# Reading the interface of a FliE minibinder

A phenylalanine sits midway along a helical binding site on FliE, a flagellar hook-basal body complex protein from Verrucomicrobiota. An 88-residue minibinder lays two helices along this site. All structures here are computer-generated, and all binding effects are predicted from them rather than measured.

Target: MLEQADQIKQAISANDSLQTSQASATGEAGTSFANMLKSLAQDVSVKSAQAGEAVQGVLAGEGVPLHQAVIAAEEASVSFQLMVEVRNKLLESYQELMRMQV

Starting binder: MSKKKLTKKQRKTLKKALRFFKERSKIFEEFAAELPEIEPPAEGPDEEMELMILKLAVKLLSSAADATQEMLEEFKEALKELKKSLEN

Substitutions are always in the binder, and each mutant is compared with the best design so far.

## F21Y/A57V/A65I

What happens to binding if we introduce F21Y/A57V/A65I?

Prediction: Binding increases.

On helix 2, the larger Ile65 adds target Phe80 to its contacts, while Val57 only grazes the target. On helix 1, Tyr21 loses Phe80, and the binder shifts. Fuller hydrophobic packing may explain the gain, though no substitution is isolated. All three carry forward.

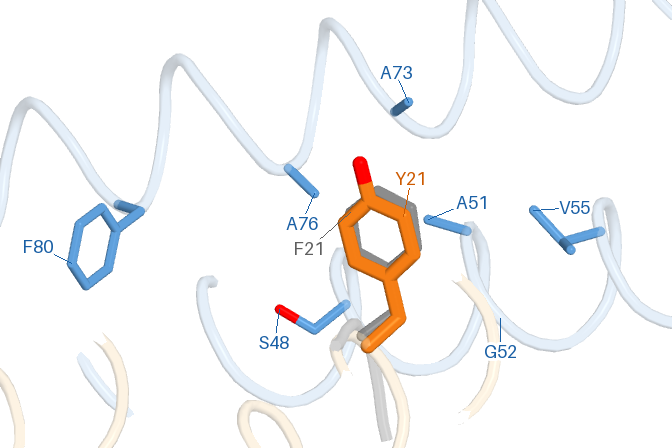
F21Y, old side chain gray and new orange, with target residues including Ser48, Ala73 and Phe80 in blue. Throughout, dashed lines are the polar contacts of just the one model drawn; some don't hold up in repeat predictions, and the text doesn't count them.

## F31N/I38V/S62N

What affinity change is expected for F31N/I38V/S62N?

Prediction: A large decrease.

Polar Asn31 gives up phenylalanine's packing against target Ala41, and the binder moves. Val38 and Asn62 gain hydrogen bonds to target Asn35 and Arg87, respectively, which apparently cannot make up for lost nonpolar contact.

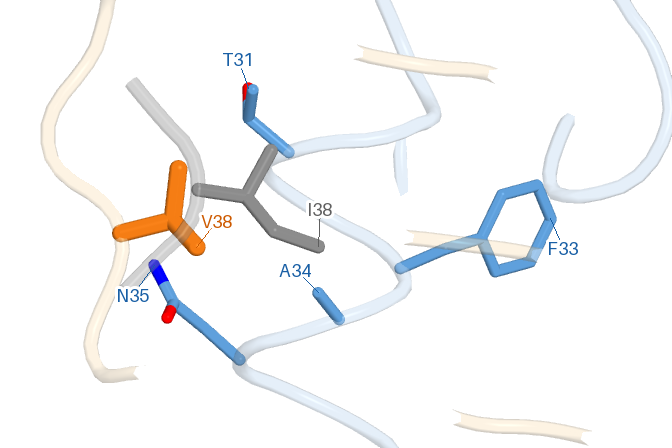
I38V beside target Thr31 and Asn35.

## K15P/R24H/E50G

Does K15P/R24H/E50G push affinity up or down?

Prediction: Down.

His24 keeps arginine's hydrogen bond to target Ser48 but no longer reaches Val44. Pro15 still touches target Leu59, and position 50 remains without steady contact, but proline and glycine could each destabilize their helix.

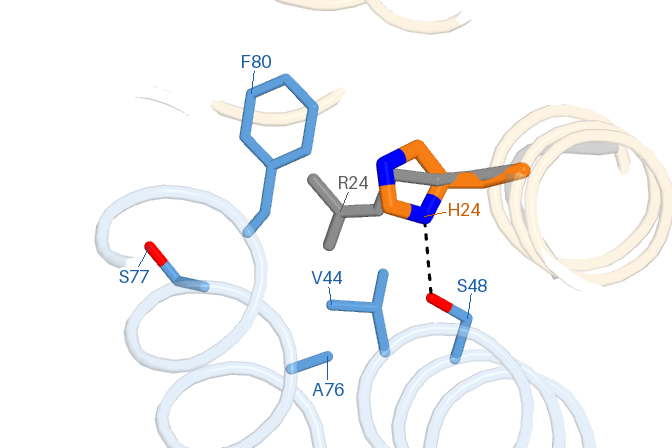
R24H near target Val44, Ser48 and Phe80.

## R11A/E29Q/E50P

True or false: R11A/E29Q/E50P changes binding very little.

Prediction: True.

Ala11 loses arginine's hydrogen bond to the backbone of target Leu59, suggesting that this bond is dispensable. Binder positions 29 and 50 have little or no contact before or after.

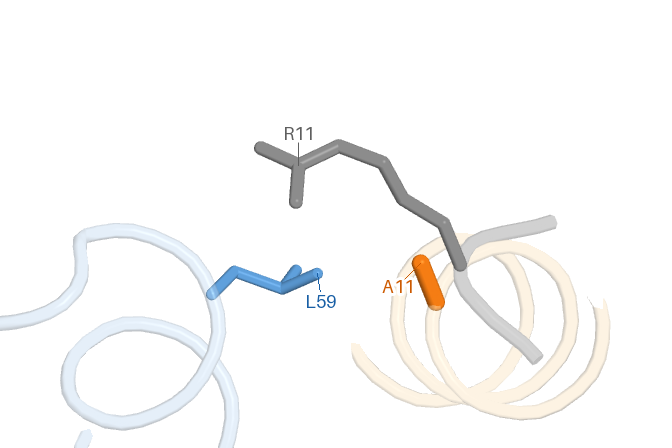
R11A beside target Leu59.

## K22P/V58L

Would the binder bind better or worse after K22P/V58L?

Prediction: Better.

On helix 2, Leu58 keeps valine's contacts with target Leu90 and Leu91 and extends to Tyr94. That longer hydrophobic reach is a plausible cause, although Pro22, lacking a steady partner, might act through the shape of helix 1. Both carry forward.

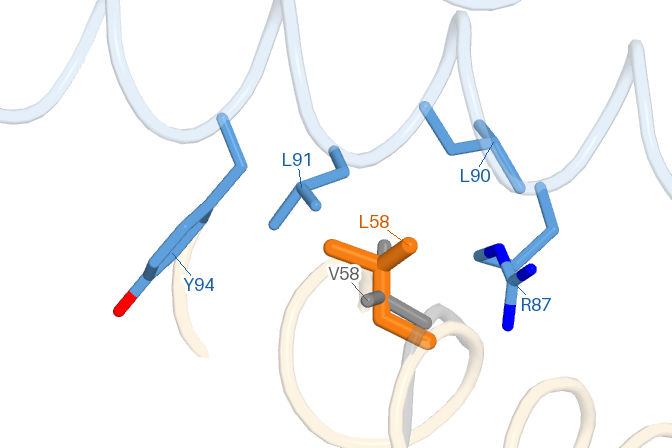
V58L among target Leu90, Leu91 and Tyr94.

## S25Y/E29T/F31Y

Is binding impaired by S25Y/E29T/F31Y?

Prediction: Yes, severely.

Binder Ser25 nestles against target Ser45, Ser48 and Ala49, where tyrosine is probably too bulky. The binder shifts, Tyr25 loses the hydrogen bonds to target Ser45, and Tyr31 leaves target Ala41. A new bond from Thr29 to target Ser45 seems insufficient.

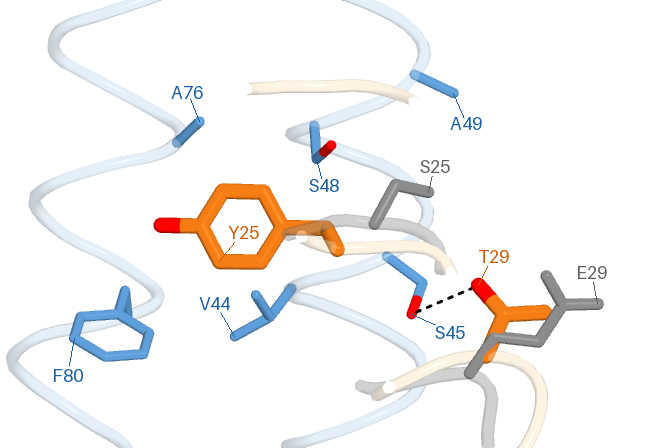
S25Y/E29T near target Ser45, Ser48 and Ala49.

## K55E/V57I

Suppose we introduce K55E/V57I: what happens to binding?

Prediction: It stays put.

Glu55 rests against target Tyr94 as lysine does, suggesting that charge matters little here. Ile57, like valine, only brushes the target.

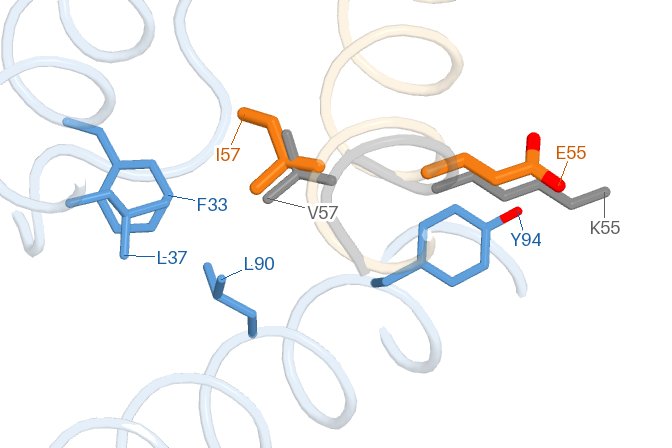
K55E/V57I with target Phe33, Leu37, Leu90 and Tyr94.

## R24Y/E50R/T68S

What is the expected affinity change for R24Y/E50R/T68S?

Prediction: A decrease.

Tyr24 loses all of arginine's contacts with target Val44, Ser48 and Phe80. A flexible chain with a polar tip may suit this mixed surface better than a ring. Ser68 gains packing against target Phe80, while Arg50 finds no steady partner.

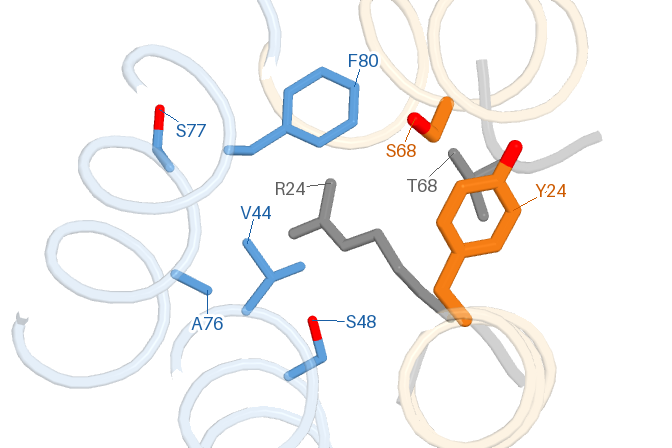
R24Y/T68S near target Val44, Ser48 and Phe80.

## L14M/A17F/T68M

In your opinion, does L14M/A17F/T68M move affinity up or down?

Prediction: Down.

Met14 and Phe17 keep their predecessors' partners around target Val55, and Met68 gains contact with target Phe80. The contacts do not explain the decline.

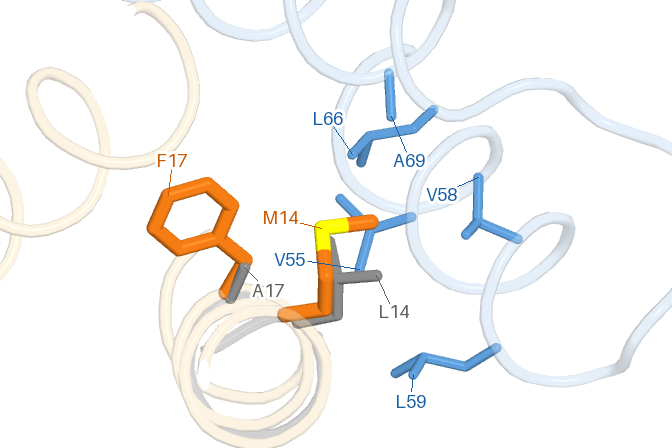
L14M/A17F with target Val55, Val58, Leu59 and Leu66.

## L14A/L35F/V57M

True or false: L14A/L35F/V57M makes little difference to binding.

Prediction: False; binding deteriorates greatly.

This mutant cannot be placed reliably on the target, so its contacts are unknown. Alanine presumably cannot cover target Val55, Val58, Leu59 and Leu66 as binder Leu14 does, but Phe35 and Met57 may share the blame.

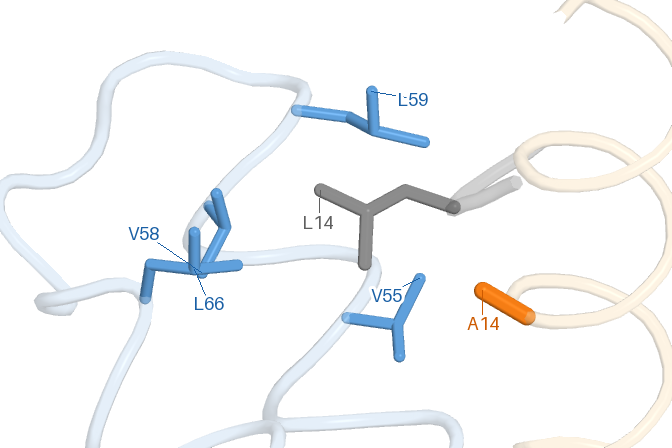
L14A, laid onto the earlier design's pose, beside target Val55, Val58, Leu59 and Leu66.

## P36G/E39A/K55E

Would binding be better or worse after P36G/E39A/K55E?

Prediction: Better.

The contacts offer no clear reason. Gly36 loses proline's faint touch on target Lys38, loop position 39 stays unengaged, and Glu55 retains target Tyr94. Perhaps the end of helix 1 becomes more adaptable. All three carry forward.

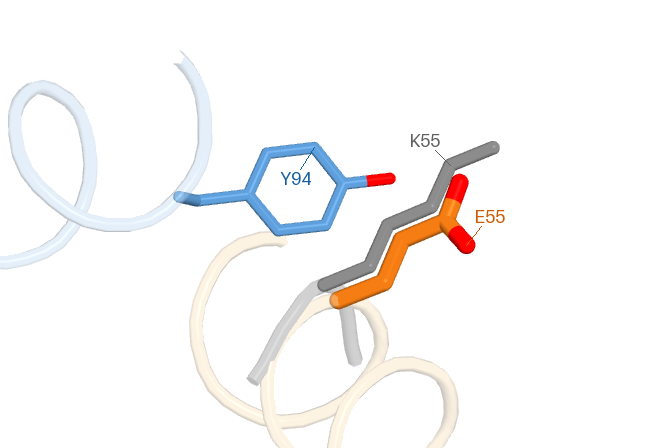
K55E beside target Tyr94.

## S25A/L61A/K83N

Does S25A/L61A/K83N impair binding?

Prediction: No, it is preserved.

Ala25 loses serine's side-chain hydrogen bonds to target Ser45, Ala61 leaves target Met83, and Asn83 drops the salt bridge to target Glu74. New packing elsewhere, including binder Phe31 against target Met83, may compensate.

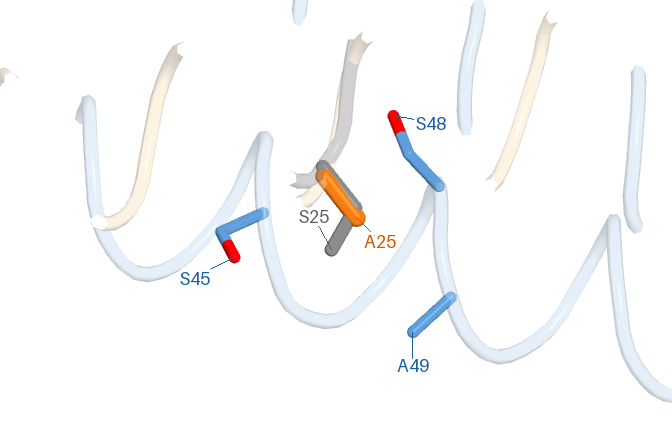
S25A with target Ser45, Ser48 and Ala49.

## L54I/T68F/K83N

What happens to binding with L54I/T68F/K83N?

Prediction: It decreases sharply.

Ile54 adds target Leu90, and Phe68 spreads across target Val44, Ser48 and Phe80. However, Asn83 forfeits the salt bridge, and binder Leu14 slips off target Val58 and Leu66. These losses seem to outweigh the added packing.

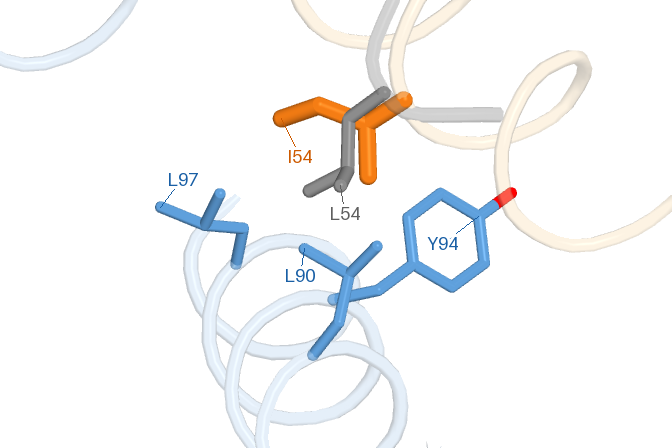
L54I near target Leu90, Tyr94 and Leu97.

## S25A/I53L

What affinity change should we expect from S25A/I53L?

Prediction: None to speak of.

Ala25 keeps serine's packing and the backbone hydrogen bond to target Ser45, so small size seems more important than the hydroxyl. Binder position 53 has no steady contact either way.

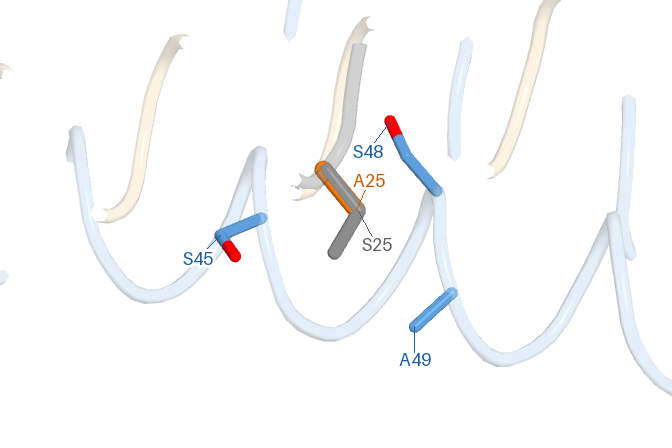
S25A beside target Ser45, Ser48 and Ala49.

## S25A/K83N

Does S25A/K83N send affinity up or down?

Prediction: Far down.

Neutral Asn83 loses the salt bridge to target Glu74, and binder Leu14 again leaves target Val58 and Leu66. Since S25A is tolerated elsewhere, K83N is the likelier cause. Its cost appears to depend on context, because the same pair is tolerated alongside L61A.

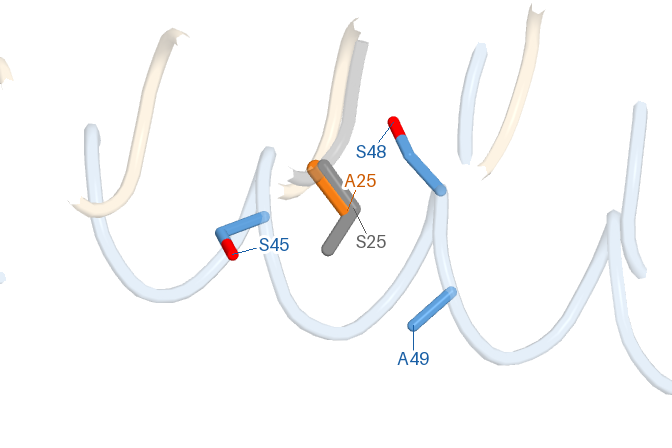
S25A near target Ser45, Ser48 and Ala49.

## L54I/K83N

True or false: L54I/K83N leaves binding nearly unchanged.

Prediction: False; binding deteriorates.

Ile54 again gains target Leu90, but Asn83 loses target Glu74 and scarcely reaches Val70. Lysine's length and positive charge probably both help here.

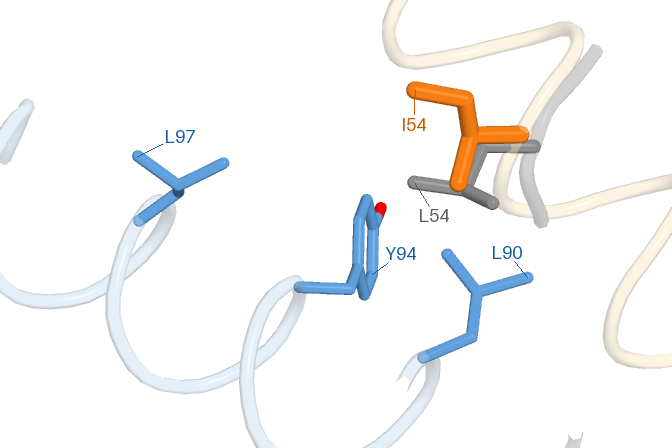
L54I with target Leu90, Tyr94 and Leu97.

## K15R/S25A/L54I

Would the binder bind better or worse after K15R/S25A/L54I?

Prediction: Neither; it should be similar.

Arg15, like lysine, only skims target Leu59, Ala25 keeps its packing, and Ile54 adds target Leu90. Tolerance of S25A and L54I here further implicates K83N in the earlier declines.

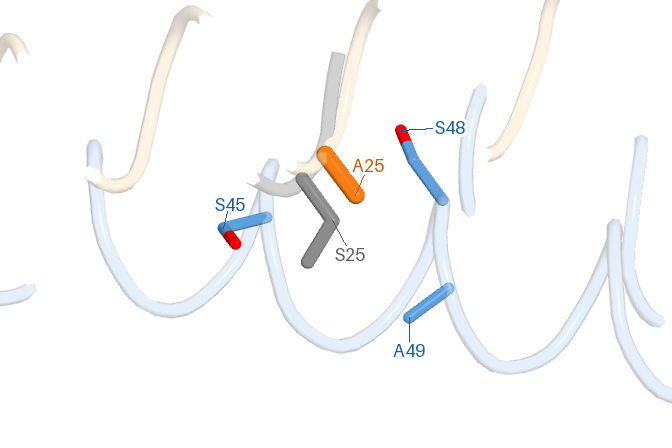
S25A alongside target Ser45, Ser48 and Ala49.

## The overall best design

The best design carries F21Y/K22P/P36G/E39A/K55E/A57V/V58L/A65I. It is predicted to bind far better than the starting binder, with a confidently modelled interface.

Final binder: MSKKKLTKKQRKTLKKALRFYPERSKIFEEFAAELGEIAPPAEGPDEEMELMILELVLKLLSSAIDATQEMLEEFKEALKELKKSLEN

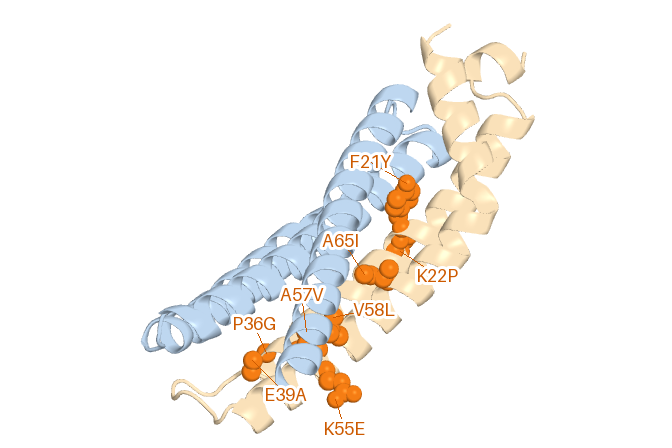
The final complex, target pale blue and binder pale orange, with side chains that differ from the start as orange spheres.

## What FliE wants from a binder

The predictions favor hydrophobic contact along the whole site. On helix 1, Leu14 and Leu18 cover target Val55 and Leu59, Tyr21 meets target Ala51 and Ala73, Phe28 meets target Phe80, and Phe31 and Leu35 share target Leu37. On helix 2, Leu58 is long enough to reach target Tyr94, as Ile65 is to reach target Phe80.

They also favor long, positively charged side chains at two positions: Arg24, which hydrogen-bonds to target Ser48, and Lys83, which pairs with target Glu74. Binder position 25 suits a small residue, either serine or alanine.

The predictions argue against bulk at binder position 25, rings at 24, polar groups at 31, alanine at 14 and, usually, asparagine at 83. Extra packing from position 68 accompanies no predicted gain. Because every mutant combines substitutions, these preferences remain inferences.